Sequence changes in a 71-residue minibinder against the RNA polymerase beta subunit of Nocardia

The surface that the binder covers on its target, the DNA-directed RNA polymerase subunit beta from Nocardia, is built from short helical stretches, neighboring strands and the loops between them. Arginines are scattered across it, with a few acidic residues among them. Between these charges lie greasy patches of isoleucine, leucine, methionine, phenylalanine and alanine, and some small polar spots made by serine and histidine. A binder therefore has to meet charge and oil side by side. The subunit belongs to the enzyme that copies DNA into RNA, and the sequence used here may be only one domain of it.

Target sequence: MSVCDFYRRVCDLPAEVNPPHLGRITLRAGRVCGLMMPAFIGSEVKAWMHRAGQQTGPVLTHPRSQRWTFLTAPDLPEDIRLFAEMSRLSVSILRAGEIALPGPGQRPGLFRAWVHPPRDPYRPQGRLVVEAIRRCAAQHTRQRWAVKAPPPVPPQAGR

The binder is a minibinder of 71 residues: a short, acidic leading loop, a first helix, and a second helix that packs alongside it. Structures and outcomes alike were computed, so each result is a predicted shift in binding and not a measured one. Whether any of these designs binds in reality is unknown.

Starting sequence of the binder: MDEDFDEDDIVLITRFLRQLKWFKKFAKKVRNSKGNPEKRREDKKLLAEIERGLRAQAKELRKIFKSEDDD

Predicted structure:
């Protein structure tokens, strides 16, 4: 069974080889969504979910960007306040477009890898991962996770 | 792509640009709104939070591409 077939048939991920001559495997977001965050946030979220007795589901790492992506169900609402909250925490909600998956045509461990590989069709609800993000943020100071405002300068005060 | 440019980098840039487009639309709506002053103040506060998040994401993207420029 090819890696792409494993993702599609065993893991129920909408994966395809694209483009075929490069052997790249991509997932088209839609019925599978993602929550992409800095790796240090992702590691705390994963640990919190485990302590809470929750399966994290598939989690990608992107070593070059130092980001983790949790693959989730498509349950999160399109809501401006949720968007603002996630942006403040450097979390991106992936609802469309393509997500690169590990495949045989890439260097091992350098580009795309699994923090937690998919083994079955299970994916958590996005709301569970957002809850974990919120709980981890509440345990730590906002300065550690949240983006700081730039230093004040007189011209910016009169925006 | 045969170079060091990763397809993941294109996805990151595209995601960021999509967020900027949305932010620009929301900022325009707030600038043009003529409603409740309290709601307008809250919306401006929300805009500032989103902007801070986008600026941090932009800094992270610059770090990703910096190693390419420094080589």
């Amino acid at each position: 069974m090819s890696v792409c077939d494993f993702y599609r048939r065993v893991c129920d991920l909408p994966a395809e080889v694209n483009p075929p001559h490069l052997g790249r495997i991509t997932l088209r977001a839609g019925r599978v969504c993602g929550l992409m965050m800095p790796a240090f946030i992702g590691s705390e979220v994963k640990a919190w979910m485990h302590r809470a007795g929750q399966q994290t589901g598939p989690v990608l790492t992107h070593p070059r960007s130092q980001r983790w992506t949790f693959l989730t169900a498509p349950d999160l609402p399109e809501d401006i306040r949720l968007f603002a909250e996630m942006s403040r925490l450097s979390v991106s909600i992936l609802r469309a477009g393509e997500i690169a998956l590990p495949g045989p045509g890439q260097r091992p461990g350098l580009f795309r890898a699994w923090v937690h590989p998919p083994r079955d069709p299970y994916r958590p609800q996005g709301r569970l991962v957002v809850e974990a993000i919120r709980r981890c943020a509440a345990q730590h100071t906002r300065q550690r996770w949240a983006v700081k405002a730039p230093p004040p300068v007189p011209p910016q005060a009169g925006r | 792509m045969d170079e060091d440019f990763d397809e993941d980098d294109i996805v990151l840039i595209t995601r960021f640009l999509r967020q900027l487009k949305w932010f620009k639309k929301f900022a325009k709506k707030v600038r043009n709104s003529k409603g409740n002053p309290e709601k307008r103040r809250e919306d401006k506060k929300l805009l500032a939070e989103i902007e801070r998040g986008l600026r941090a994401q932009a800094k992270e993207l610059r770090k990703i591409f910096k190693s390419e420029d420094d080589d």

The model did not settle on a reliable placement for this starting design, so its contacts with the target could not be read. In each round, one or more changes were made to the current lead, and the result replaced it only if it was predicted to be better.

The first round made the change E49R, in the second helix of the binder. It was less likely to bind, by the model, and the starting design stayed as the current lead. The change swapped a negative side chain for a positive one. No dependable contacts were available before or after, but a surface so rich in arginine would be expected to repel an added positive charge, which may be part of the reason.

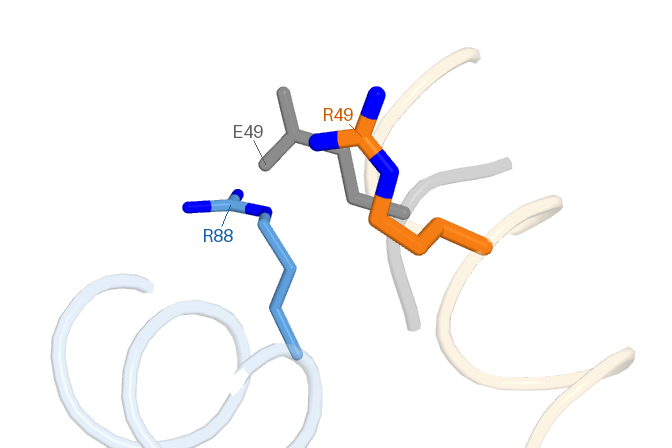
The E49R change, with the old side chain in gray, the new one in orange and target residue R88 in blue. Dashes in these pictures mark polar contacts in a single prediction; the text counts only contacts that most of the models share.

The next round combined D8F, near the start of the first helix, with G53A in the second. The pair came out level with the current lead in the prediction and was not carried forward. D8F replaced a charged side chain with a large aromatic one, and G53A added a single methyl group to a glycine. With the placement still unresolved, the contacts could not say whether either change mattered or whether the two offset each other.

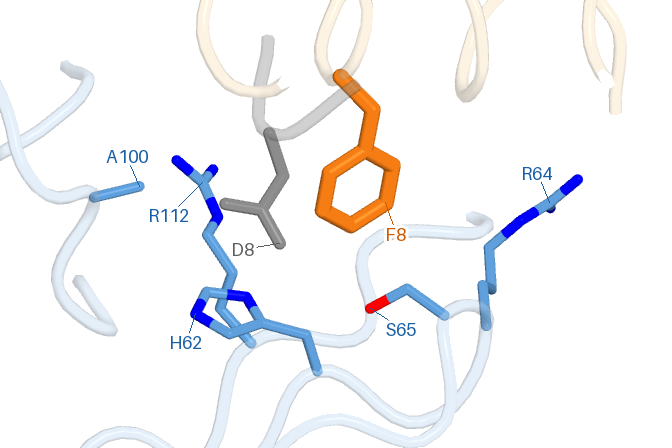
The D8F change, drawn with target residues H62, R64, S65, A100 and R112.

L12V and E49H were then tried together, one in each helix. The double change came out behind in the prediction, and the lead was unchanged. L12V kept position 12 greasy but made it smaller, while E49H removed the negative charge at 49. No trustworthy contacts existed to separate the two, so the loss belongs to the pair.

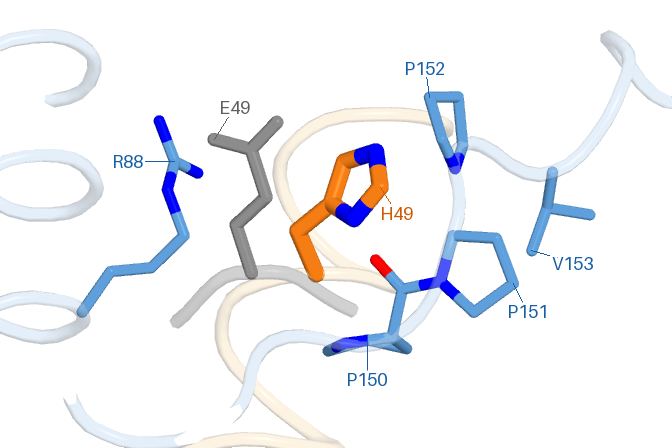
The E49H change, drawn with target residues R88, P150, P151, P152 and V153.

D2S/E7S followed, trimming two acidic residues to serine, one in the leading loop and one in the first helix. The model saw no real difference in how likely the design was to bind, and the lead stayed as it was. Serine is small and uncharged, so both positions gave up their charge. The binder has many other acidic residues close by, which might have cushioned the loss, though no readable contact confirmed this.

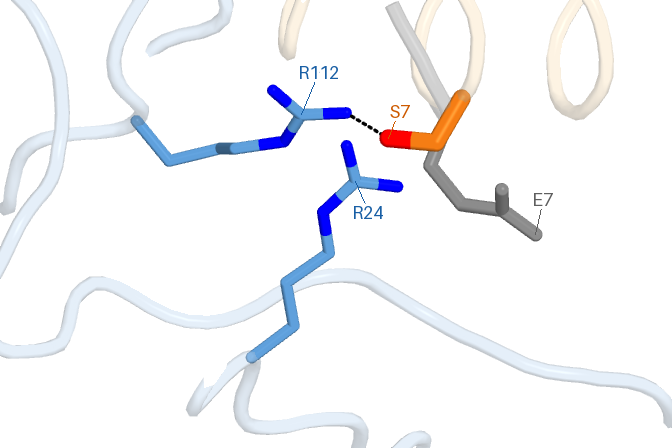
The E7S change, drawn with target residues R24 and R112.

D4W placed a large aromatic side chain in the leading loop, where an aspartate had been. It was about as likely to bind as the current lead, by the model, and was set aside. Tryptophan can bury a broad greasy surface, but only where the target offers something to cover. No dependable contact showed that it had found such a place.

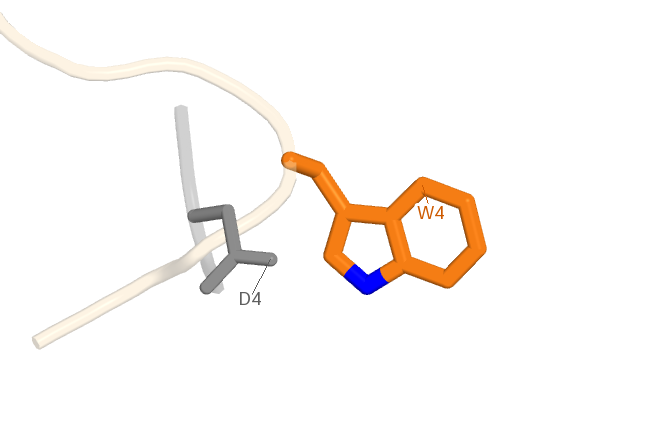
The D4W change, with no target residue close enough to be drawn.

Two neighboring turns of the second helix were altered next, by E49S/R52E. The prediction put this version level with the lead, which was kept. The negative charge was lost at 49 and a new one appeared at 52, where there had been a positive one. One change may have made up for the other, but the unresolved placement left that open.

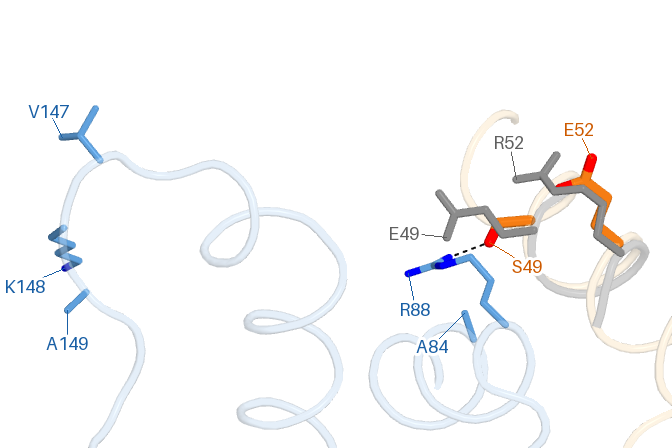
The R52E and E49S changes, drawn with target residues A84, R88, V147, K148 and A149.

F26L/R52K was a gentler pair, with F26 on the first helix and R52 on the second. It too was neither more nor less likely to bind, by the model, and was not kept. Both swaps preserved the general character of the side chain: leucine is still greasy, though not aromatic, and lysine is still positive. That similarity fits the flat result, though no contacts could be read to test it.

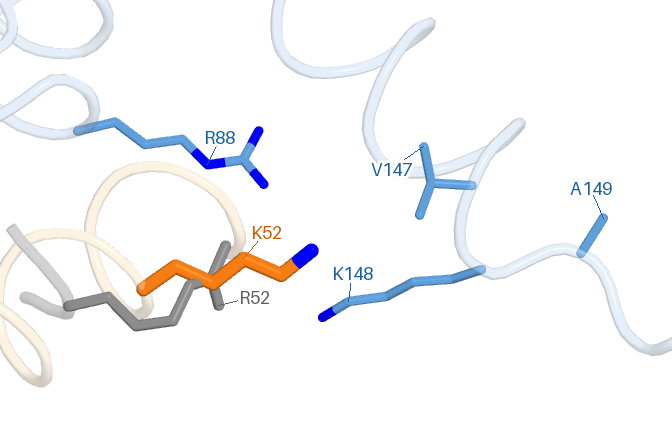
The R52K change, drawn with target residues R88, V147, K148 and A149.

The following round returned to position 12 on the first helix with L12Q alone. It was far more likely to bind, by the model, and became the current lead. The placement was now clear enough to read, and Q12 rested against the target's M36 and S65. Glutamine has a flexible chain that can lie against methionine and a polar end that tolerates a serine nearby, which plausibly suits this mixed spot better than leucine. How L12 had sat could not be seen, so the comparison rests on the new contacts only.

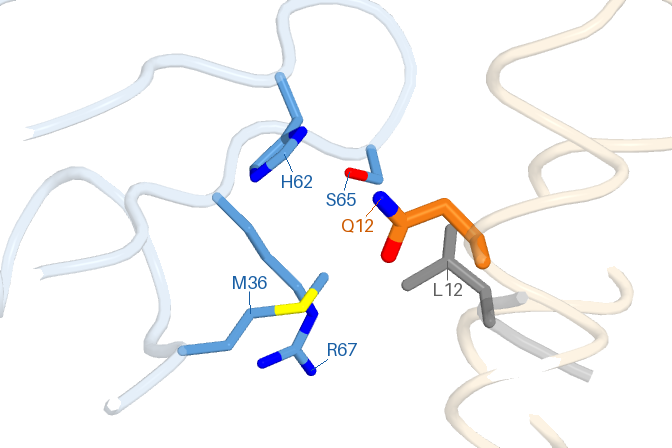
The L12Q change, drawn with target residues M36, H62, S65 and R67.

D2N, D8Y and W22K were made together on that lead. The triple change came out ahead in the prediction and was carried forward. At position 8, the aspartate had touched only H62; the tyrosine kept H62, added R112 and formed a hydrogen bond to S65. At position 22, further along the first helix, the tryptophan had lain against E78 and F83; the lysine stayed against F83 and formed a salt bridge with E78, although R95, another positive charge, was close. N2 made only a marginal contact with R107. The binder also shifted on the surface, giving up the contacts of its D6 with R64 and that of Q12 with S65, while V11 and R15 gained contacts with E98. Pairing lysine with an acidic residue is a likely benefit, but the gain cannot be assigned to any one of the three.

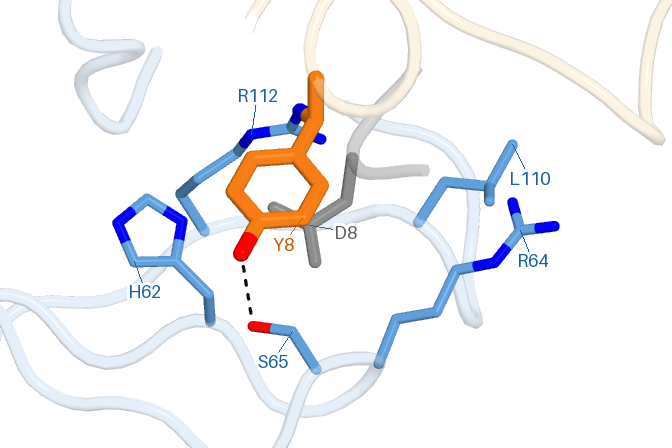
The D8Y change, drawn with target residues H62, R64, S65, L110 and R112.

Y8F/F26H was tried next, both on the first helix. It was much less likely to bind, by the model, and the lead was retained. Y8 had touched H62 and R112 and held a hydrogen bond to S65; F8, lacking the hydroxyl, lay instead against R24, T26 and A100. F26 had rested on I80, and H26 made no lasting contact with the target. The binder moved, V11 and R15 lost their contacts with E98, and R15 came away from L94, while L47 gained I80. Losing a polar group at 8 and a greasy one at 26 may both have hurt, but the round does not say which counted more.

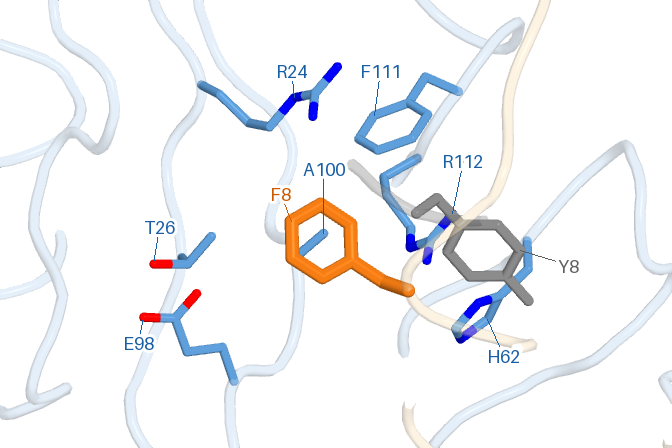
The Y8F change, drawn with target residues R24, T26, H62, E98, A100, F111 and R112.

K22Y tested position 22 by itself. It came out far behind in the prediction and was dropped. K22 had combined a salt bridge to E78 with contact against F83, and Y22 kept only F83. D6 also let go of L110. Since tyrosine is aromatic but uncharged, the missing charge pairing with E78 is the likeliest reason, even though the change also removed a positive charge from beside R95.

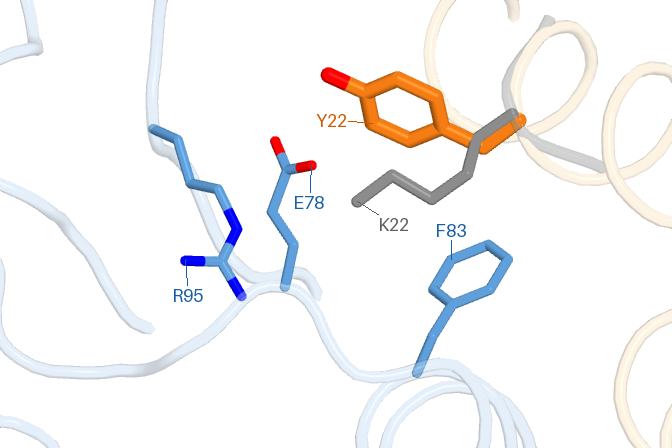
The K22Y change, drawn with target residues E78, F83 and R95.

In the next round R15Y, in the middle of the first helix, was joined by L46N on the second. The pair was more likely to bind, by the model, and became the current lead. R15 had lain against M36 and L94, with a side-chain hydrogen bond to the backbone of E98. Y15 kept both greasy neighbors, added I99, and hydrogen-bonded to the backbone of A100 instead. L46 had touched R81 and A84; N46 touched I80 and A84. The binder shifted again: D9 gained a hydrogen bond to H62 and R18 a contact with A96, while V11 lost E98 and Q19 lost F83. D6 exchanged L110 for F111. An aromatic ring with a polar end seems well matched to a greasy pocket edged by backbone, but L46N was not tested apart from it.

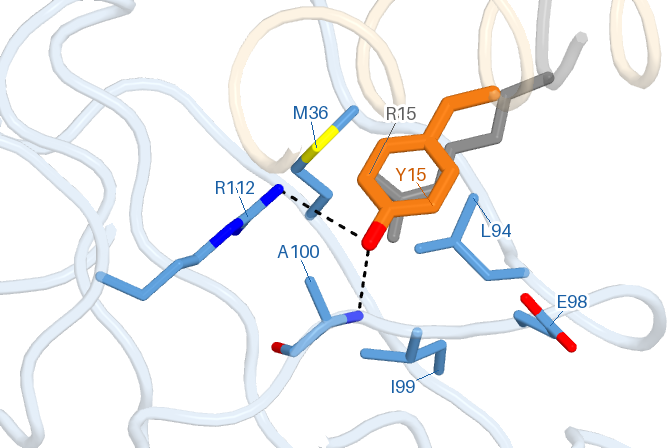
The R15Y change, drawn with target residues M36, L94, E98, I99, A100 and R112.

E49D then shortened the acidic side chain at 49 without changing its charge. It was less likely to bind, by the model, so the lead stood. E49 had formed a salt bridge with R88 and rested on A84 as well; D49 kept the salt bridge but lost A84. Elsewhere D6 gained a salt bridge with R112 and Y15 gained contacts with E98, while D9 lost its hydrogen bond to H62, Q19 its bond to the backbone of I93, and F26 its contact with D79. The shorter side chain probably reached less of the surface, since charge alone did not preserve the result.

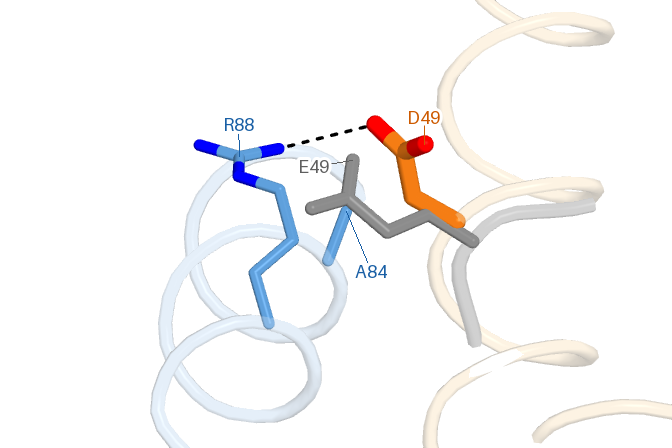
The E49D change, drawn with target residues A84 and R88.

D9Y, K63V and I64Y were introduced together, the first on helix one and the others near the end of helix two. The combination came out far behind in the prediction and was not kept. D9 had held a salt bridge with R64, a hydrogen bond to H62 and a contact with F111; Y9 only grazed R64. I64 had rested on S65 and made a hydrogen bond to R64 through its own backbone; Y64 kept S65 alone. Position 63 had no steady contact in either form. Loss of the negative charge facing R64 is a probable contributor, though the three changes were never separated.

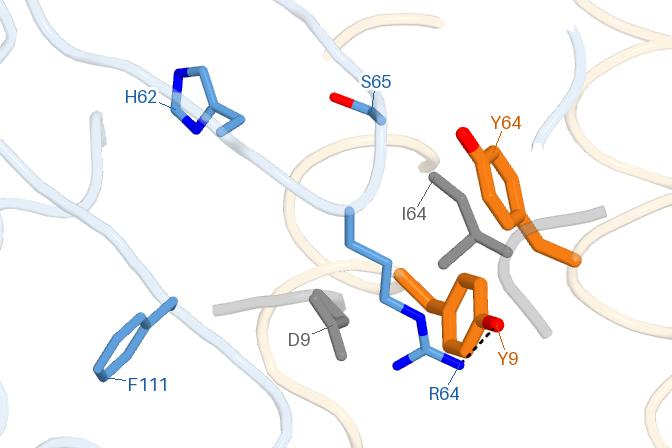
The I64Y and D9Y changes, drawn with target residues H62, R64, S65 and F111.

D4E/Q57R paired a change in the leading loop with one on the second helix. It was more likely to bind, by the model, and replaced the lead. D4 had formed a salt bridge with R107 and a backbone hydrogen bond to R64; E4 had only a backbone hydrogen bond, now to R107. Q57 had hydrogen-bonded to S92, whereas R57 lay against R67 despite their like charges. Y8 gained a hydrogen bond to Q106 and a backbone one to H62, and F5 came to rest on R64, while I64 lost its backbone bond there. The direct contacts of the two new residues do not clearly account for the gain.

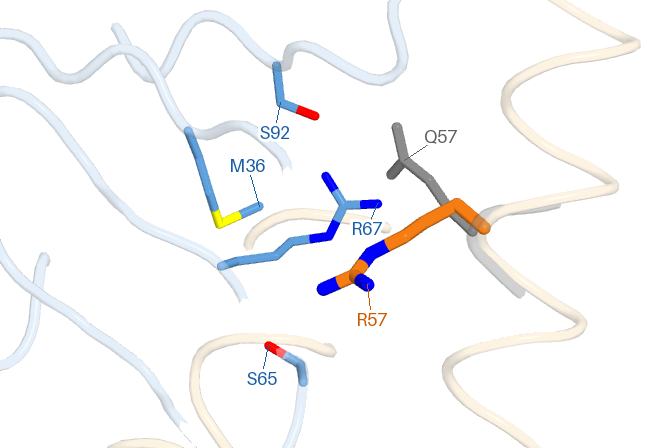
The Q57R change, drawn with target residues M36, S65, R67 and S92.

F5L/K59R was built on that version, with F5 in the leading loop and K59 on the second helix. The model rated it no more and no less likely to bind, and the lead was left in place. F5 had rested on R64, and L5 made no steady contact; position 59 had none in either form. R18 gained E98, but E4 lost its backbone bond to R107, Y8 its bond to Q106, and E42 its salt bridge with R81. Why these losses brought no predicted penalty is not evident from the contacts.

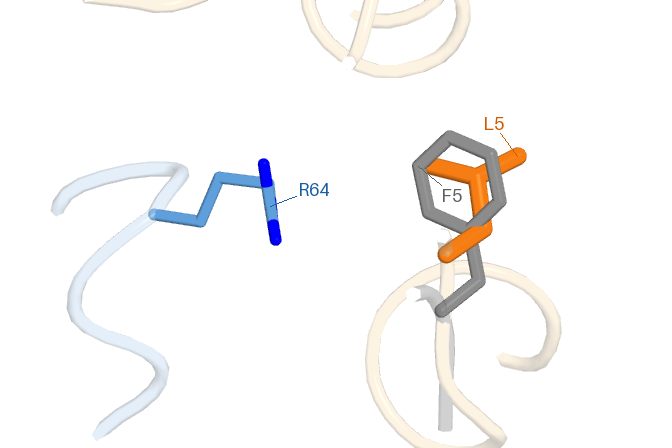
The F5L change, drawn with target residue R64.

The best design overall was therefore the one made by D4E/Q57R, which also carried L12Q, D2N, D8Y, W22K, R15Y and L46N. It was far more likely to bind than the starting design, by the model, and its predicted placement was a confident one.

Final sequence of the binder: MNEEFDEYDIVQITYFLRQLKKFKKFAKKVRNSKGNPEKRREDKKNLAEIERGLRARAKELRKIFKSEDDD

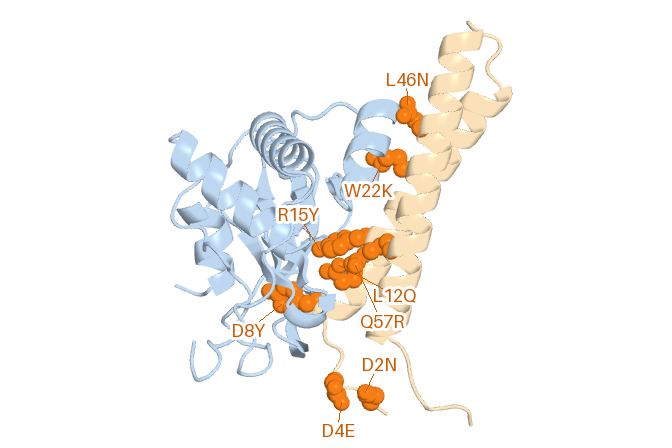
The whole final complex, with the target in pale blue, the binder in pale orange and the side chains that differ from the start as orange spheres.

Taken together, the predictions favor a first helix that alternates polar, aromatic and charged side chains. Position 12 gave the clearest single gain and favors glutamine over leucine. Position 22 favors lysine, which can pair with the target's E78 while lying against F83; tyrosine there lost heavily when tested alone. Tyrosine at 8 and 15 fits the predicted contacts well, combining a ring with hydrogen bonding, but both arrived in company, so their separate worth is uncertain. An acidic residue at 9, facing R64, and a greasy one at 26, near I80 and F83, also look worth keeping, with the same caution.

On the second helix, position 49 favors glutamate, long enough to reach A84 and charged to meet R88. Arginine and aspartate each did worse there alone; serine, paired with R52E, made no difference before the placement was clear. Greasy residues at 47 and 50 cover I80, F83 and A84, and the acids at 42 and 60 pair with R81 and R67, though none of these four was varied. Arginine at 57 came with a gain, but its closeness to R67 makes it a doubtful rule. The leading loop seems more forgiving, since D4W and the pair containing F5L changed little. What the predictions advise against is giving up the charge pairings with E78 and R88, and assuming that a larger aromatic side chain will make up for a lost charge.